# Reading a minibinder's mutations against a GTP cyclohydrolase

The target is GTP cyclohydrolase from Lacticaseibacillus sharpeae, possibly just one domain of it.

Target sequence: MKEAGLMFSANKNRYATFGVLTRTSGPIVDAIWAIIDQNLQGVFPLQNLLKFSLKNKDGQLQVVFSEKDLDGGLAVDLNFDYSTDFPDAVFAYDDGNVQTVLLESEMD

Starting minibinder: MSKLQRDVVEHLRDKYGMDAEPVEPDDRNEYVATDADGDEWDIRVKWRGKNPDRATPEDVENATMYVRRRR

Modelled complex:
């Protein structure tokens, strides 16, 4: 069932920050958007701000989705080597017009 | 181009290797750029402070650059 005013609609313009790109990569950002579109939409009640924790799982990147007041989440194993340059988490934010992947330090 | 816009363009060139120009002559927030590989980018500046209309050159160092590759 499609809800009016759904957060993170894929028909909006999507940005990253240079902070995210320099510490991760374009392909990792693409994977974050794919998780939202393929694994989160219609499954979780998405709010404006989504958290994606970047975990080291045996040298490979695991992304763990969570959001405020949500009991539960989702862990996704990605085919990227883990790097100690990765931040602990990246966030996706939907302001109603554009959508951005950014660092915690880049949030107001 | 205003002084602040020139500071943003210089920052993008010096830090990110981007050859940028503002979208509009008086818009301090939106830029288009070409990187060293020839790829083009849309850039939006999110000023960090309570009054973005009074952004200073120091604010450029602290700003967040939102970027999207043009297709």
């Amino acid at each position: 069932m499609k809800e009016a005013g759904l957060m993170f609609s894929a028909n909006k313009n999507r940005y990253a920050t240079f902070g995210v790109l320099t510490r991760t990569s374009g392909p990792i950002v693409d994977a974050i958007w794919a998780i939202i579109d393929q694994n989160l939409q219609g499954v979780f009640p998405l709010q404006n701000l989504l958290k994606f924790s970047l975990k080291n799982k045996d040298g490979q990147l695991q992304v763990v989705f969570s959001e405020k007041d949500l009991d539960g989440g989702l862990a996704v194993d990605l085919n990227f080597d883990y790097s100690t340059d990765f931040p602990d988490a990246v966030f996706a934010y939907d302001d109603g017009n554009v959508q951005t992947v950014l660092l915690e330090s880049e949030m107001d | 181009m205003s002084k602040l816009q020139r500071d943003v363009v210089e920052h993008l060139r010096d830090k990110y290797g981007m050859d940028a120009e503002p979208v509009e002559p008086d818009d301090r927030n939106e830029y288009v750029a070409t990187d060293a590989d020839g790829d083009e980018w849309d850039i939006r500046v999110k000023w960090r402070g309570k009054n973005p209309d009074r952004a200073t050159p120091e604010d450029v160092e602290n700003a967040t650059m939102y970027v999207r590759r043009r297709r």

None of these binders has been made or tested, so every structure and binding outcome here is a prediction.

## 1. p.Glu24Asp

The loop mutation p.Glu24Asp scores about level with the reference, which is the best design so far and for now the starting binder. The start has no reliably modelled position on the target. Asp24 keeps the negative charge on a shorter side chain and finds no consistent partner, and the reference stays.

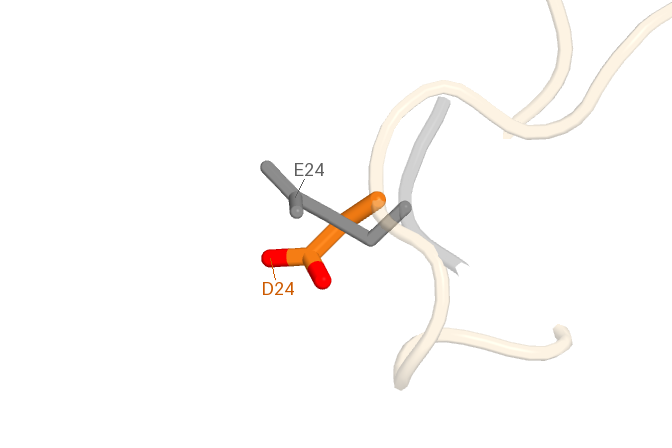
Binder p.Glu24Asp, with the old side chain gray and the new one orange; target residues would be blue, but none is near enough to draw. Only one of the repeated predictions is pictured each time, with dashes for its possible hydrogen bonds; a bond that most other predictions lack is treated as absent in the text.

## 2. p.Met65Leu

With p.Met65Leu in the binder's fourth strand, the score is essentially unchanged. A flexible hydrophobic side chain becomes a branched one, but neither version docks convincingly. Met65 is kept.

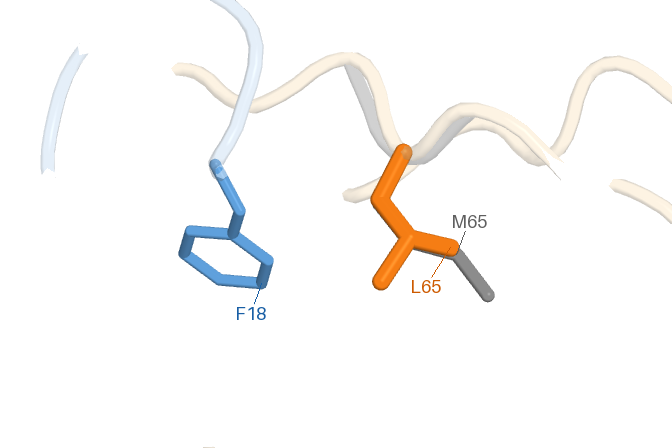
Binder p.Met65Leu beside target Phe18.

## 3. p.Tyr16Val and p.Tyr66Phe

Together, p.Tyr16Val and p.Tyr66Phe are inferior by the score and are dropped. The binder's first helix trades an aromatic ring for a small branched residue, while its fourth strand loses a hydroxyl. Docking remains uncertain, and this variant cannot separate the two effects.

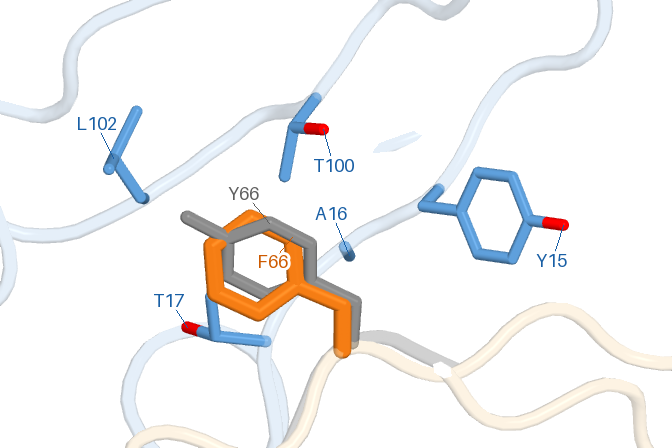
Binder p.Tyr66Phe with target Tyr15, Ala16, Thr17, Thr100 and Leu102.

## 4. p.Tyr16Leu and p.Arg44Gln

The variant carrying p.Tyr16Leu and p.Arg44Gln is inferior to the reference. It removes the helix's ring at position 16 and a positive charge from the binder's third strand. No dependable pose shows which matters, and neither mutation is retained.

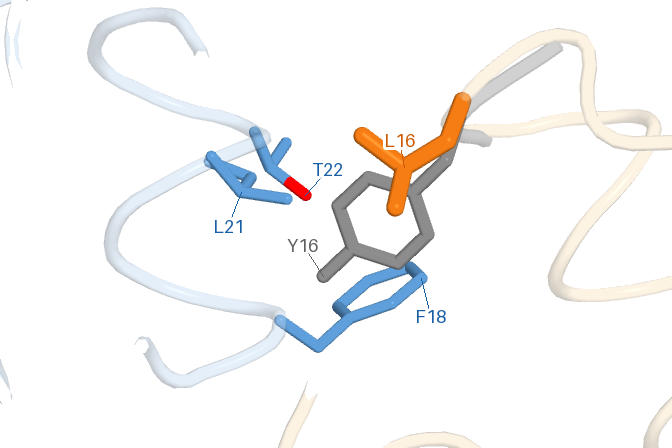
Binder p.Tyr16Leu near target Phe18, Leu21 and Thr22, with the old binder laid onto the new pose.

## 5. p.Lys46Ile

By the score, p.Lys46Ile is inferior, so the binder keeps Lys46 in its third strand. Isoleucine generally suits strands, but it cannot form lysine's salt bridges. The lost charge may matter, though neither model is settled enough to identify a partner.

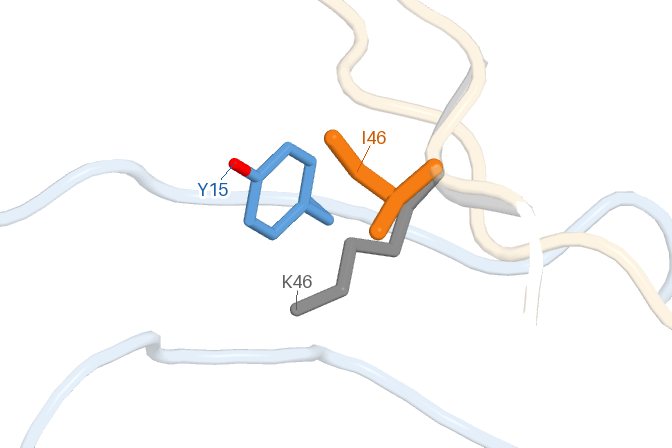
Binder p.Lys46Ile near target Tyr15, with the old binder superimposed on the new pose.

## 6. p.Asp42Ser and p.Arg68Lys

Combining p.Asp42Ser and p.Arg68Lys makes no appreciable difference to the score. The binder's third strand loses a negative charge, and its fourth swaps one basic residue for another. The binding mode is still unresolved, and the reference stands.

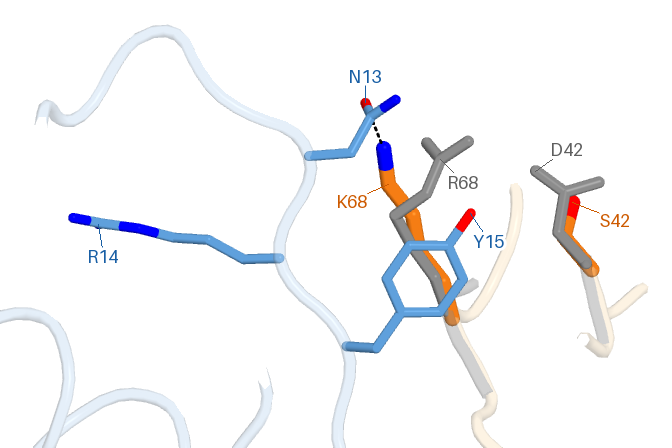
Binder p.Arg68Lys and p.Asp42Ser, with target Asn13, Arg14 and Tyr15.

## 7. p.Asp42Asn and p.Tyr66Phe

The pair p.Asp42Asn and p.Tyr66Phe roughly ties with the reference and is not adopted. Both strand mutations preserve shape while removing a charge or a hydroxyl. Neither group seems decisive in a binder that still lacks a credible pose.

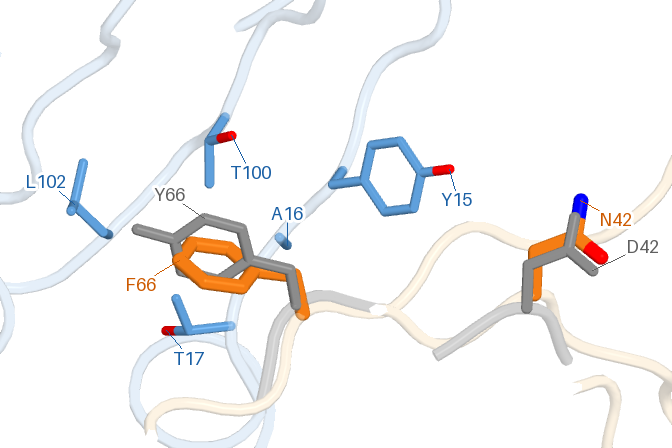
Binder p.Tyr66Phe and p.Asp42Asn, with target Tyr15, Ala16, Thr17, Thr100 and Leu102.

## 8. p.Tyr16Leu

On its own, p.Tyr16Leu is inferior by the score and is set aside. This helix mutation could therefore account for variant 4 without any help from the binder's Gln44. Hydrophobicity alone apparently cannot replace tyrosine here, but the uncertain docking leaves the reason open.

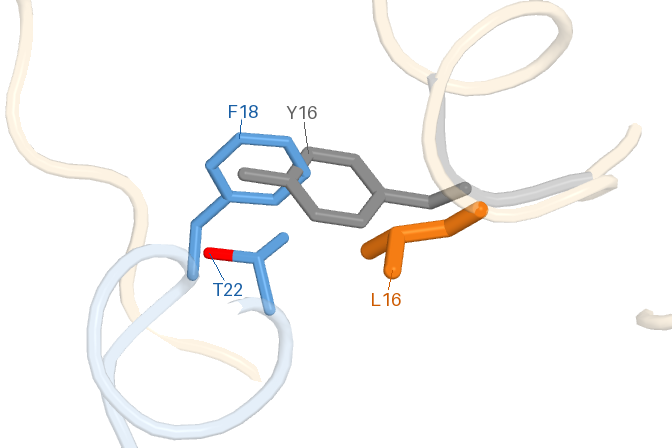
Binder p.Tyr16Leu near target Phe18 and Thr22, with the old binder overlaid on the new pose.

## 9. p.Tyr16Met and p.Arg68Tyr

Introducing p.Tyr16Met with p.Arg68Tyr gives an inferior score, and both are discarded. Another nonpolar residue enters the binder's helix, while a ring replaces a positive charge in its fourth strand. This fits the earlier results at position 16, but either mutation could be responsible, and there are no trustworthy contacts to consult.

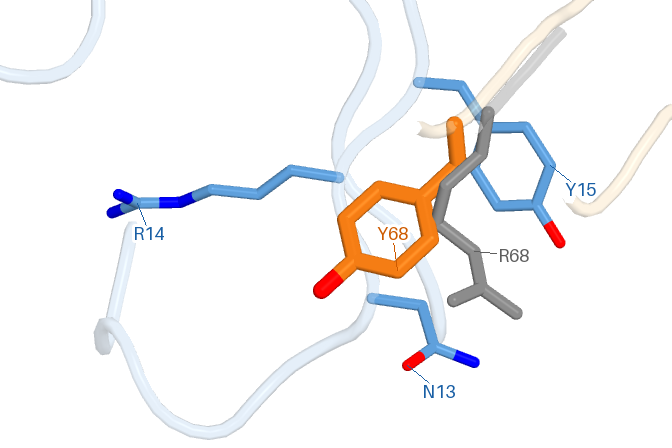
Binder p.Arg68Tyr with target Asn13, Arg14 and Tyr15.

## 10. p.Lys46Arg and p.Arg68Leu

The score for p.Lys46Arg plus p.Arg68Leu is comparable to the reference's. This time the model does place both strand residues: binder Arg46 forms a salt bridge with target Asp108, and binder Leu68 rests against target Asn13 and Tyr15. The bridge suggests why removing the charge at 46 was unfavorable in variant 5. Plausible contacts do not guarantee a gain, however, and the reference is unchanged.

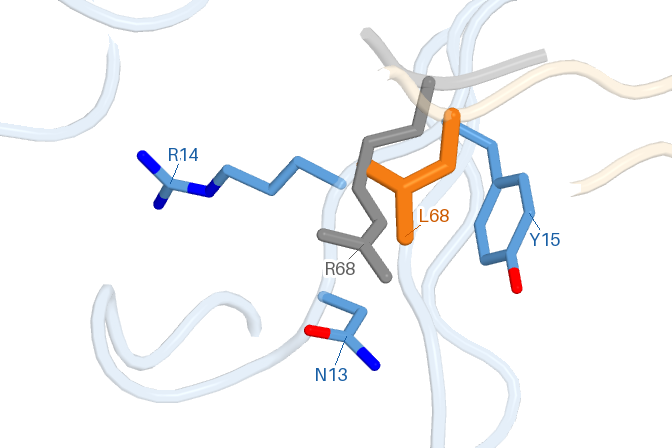
Binder p.Arg68Leu beside target Asn13, Arg14 and Tyr15.

## 11. p.Tyr66Phe

Taken alone, p.Tyr66Phe is neutral by the score and is not kept. Deleting this hydroxyl from the binder's fourth strand leaves the docking unresolved. It also makes p.Tyr16Val the likelier cause of the decline in variant 3.

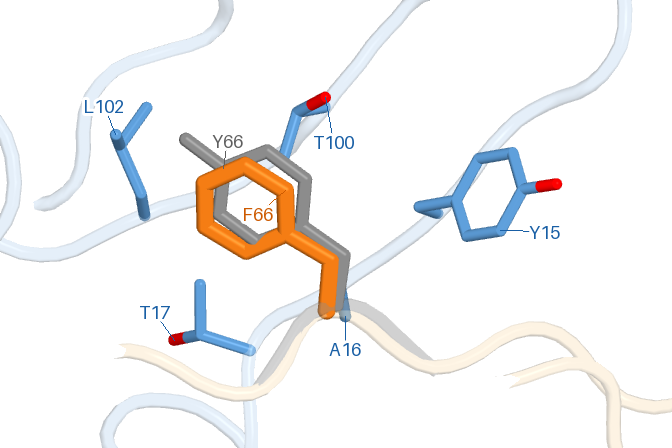
Binder p.Tyr66Phe among target Tyr15, Ala16, Thr17, Thr100 and Leu102.

## 12. p.Asn29Ser and p.Arg71Gln

The variant with p.Asn29Ser and p.Arg71Gln is superior by the score and becomes the reference. One mutation shortens a polar loop residue, and the other neutralizes the binder's last side chain. The binder can now be placed on the target, yet neither new residue touches it consistently. Contacts do not explain the gain, and neither mutation can be credited alone.

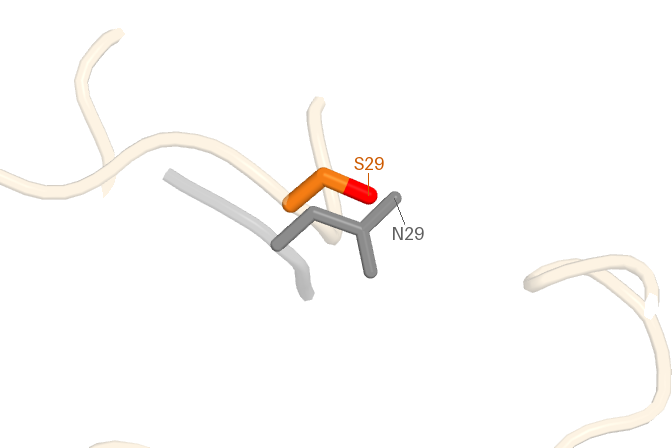
Binder p.Asn29Ser, with no target residue close enough to show.

## 13. p.Thr64Val

Adding p.Thr64Val yields a superior score, and it is carried forward. In the binder's fourth strand, both threonine and valine lie against target Thr17 and Glu106. Valine keeps the branched shape that strands favor, with a methyl in place of the hydroxyl. Since the partners are unchanged, a reasonable inference is that this spot prefers a nonpolar surface against those residues' carbon atoms.

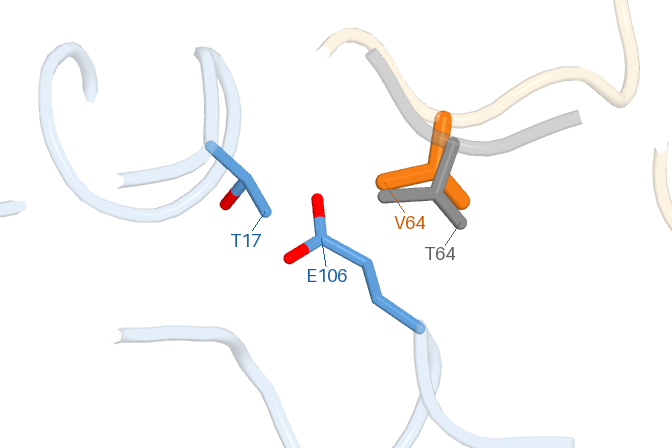
Binder p.Thr64Val with target Thr17 and Glu106.

## 14. p.Asn51Asp and p.Tyr66Ala

With p.Asn51Asp and p.Tyr66Ala, the binder is far superior by the score, and both enter the reference. Its loop position 51 gains a negative charge but has no lasting target contact before or after. In the fourth strand, Tyr66 lay against target Tyr15, Thr17 and Thr100, whereas Ala66 reaches only the first two.

Other contacts shift as well. Binder Arg44 picks up target Val98 and binder Arg68 picks up target Arg14, while binder Trp41 leaves target Leu21. Removing the bulky ring may let the strands settle against the target differently, which would fit the lack of change with the similarly large phenylalanine. Still, alanine is never tried alone, so Asp51 may contribute.

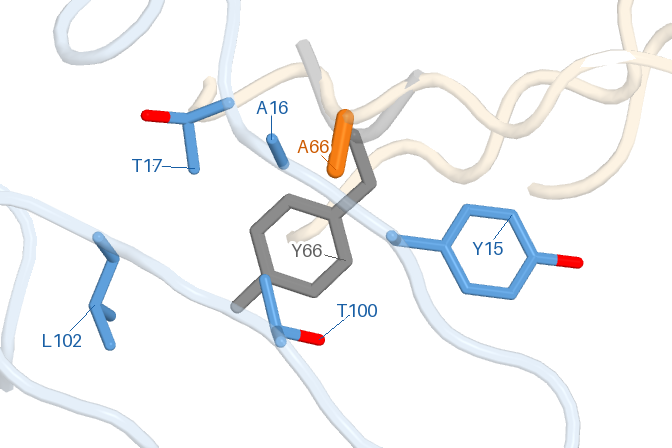
Binder p.Tyr66Ala with target Tyr15, Ala16, Thr17, Thr100 and Leu102.

## 15. p.Arg44Trp and p.Arg48His

The combination of p.Arg44Trp and p.Arg48His is inferior by a wide margin and is rejected. In the reference, Arg44 of the third strand lies against target Tyr15 and Val98. The binder's loop residue Arg48 hydrogen-bonds to the backbone of target Ser105 and forms a salt bridge with target Asp108.

After the mutations, no reliable pose remains. Histidine is shorter and mostly uncharged, so it probably cannot do Arg48's two jobs, and a rigid tryptophan may fit poorly where arginine can bend. Either could drive the loss.

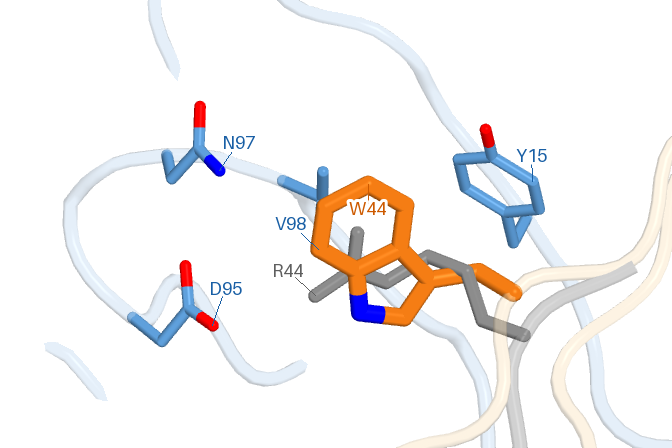
Binder p.Arg44Trp with target Tyr15, Asp95, Asn97 and Val98.

## 16. p.Tyr16Ser and p.Arg44His

Pairing p.Tyr16Ser with p.Arg44His also proves far inferior by the score, and the reference holds. The partners are preserved: Ser16 in the binder's helix still meets target Phe18, and His44 in its third strand still meets target Tyr15 and Val98. Binder Arg48 even gains a hydrogen bond to the backbone of target Met107.

The list of partners thus does not explain the drop. Serine may cover too little of the phenyl ring, or histidine may lack arginine's reach and charge.

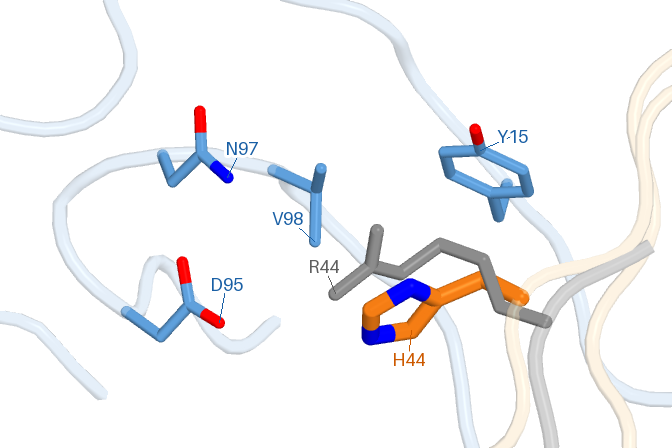
Binder p.Arg44His with target Tyr15, Asp95, Asn97 and Val98.

## 17. p.Tyr16Lys

The helix mutation p.Tyr16Lys scores on a par with the reference, which keeps Tyr16. Lysine contacts target Phe18 just as tyrosine does, so a ring is not essential in this background. A long side chain with a polar tip may suffice, covering the phenyl ring while its end stays in water. That would fit the inferior variants with valine, leucine, methionine and serine, although only leucine was tried alone, and in the starting binder.

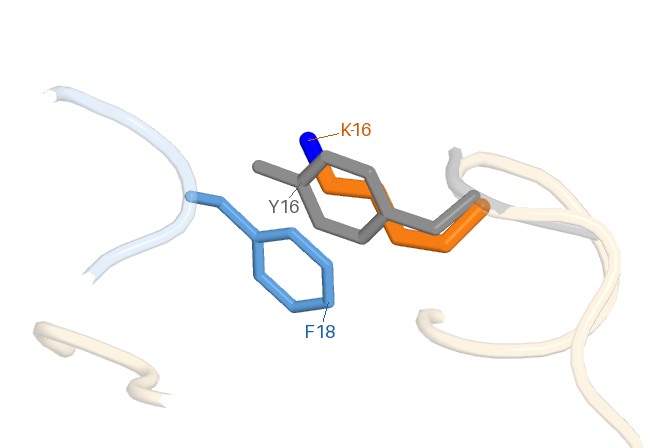
Binder p.Tyr16Lys beside target Phe18.

## What the target wants from a binder

The best design is variant 14, which carries p.Asn29Ser, p.Asn51Asp, p.Thr64Val, p.Tyr66Ala and p.Arg71Gln. It is far superior to the start by the score, and its interface is modelled with confidence.

Final sequence: MSKLQRDVVEHLRDKYGMDAEPVEPDDRSEYVATDADGDEWDIRVKWRGKDPDRATPEDVENAVMAVRRRQ

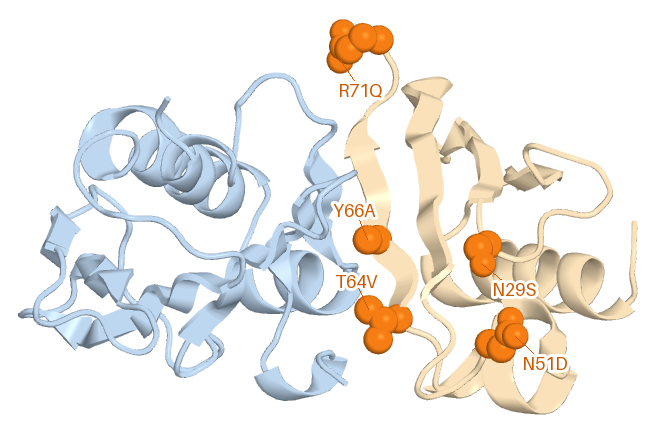
The final complex, with the target pale blue, the binder pale orange and the side chains that differ from the start as orange spheres.

The predictions favor a binder strand laid along the target's own, with backbone hydrogen bonds from binder Met65 to target Phe18 and from binder Val67 to target Ala16. On that strand they favor nonpolar Val64 against target Thr17 and Glu106, and probably a small residue at 66 against target Tyr15 and Thr17. Binder Arg68 extends the contact over target Asn13, Arg14 and Tyr15.

Target Phe18 is the hydrophobic center, surrounded by binder Leu12, Tyr16, Met18, Met65 and Val67. At binder position 16, the models accept tyrosine or lysine. Near the target's C-terminus they favor long, positive side chains: binder Lys46 and Arg48 both pair with target Asp108, and Arg48 also bonds to the backbone of target Ser105. Binder Arg44 covers target Tyr15 and Val98.

The predictions argue against short or purely nonpolar replacements at binder position 16 and against losing the charge at 46. With less certainty, because those mutations came in pairs, they also disfavor a bulky ring at 66, tryptophan or histidine at 44, and histidine at 48.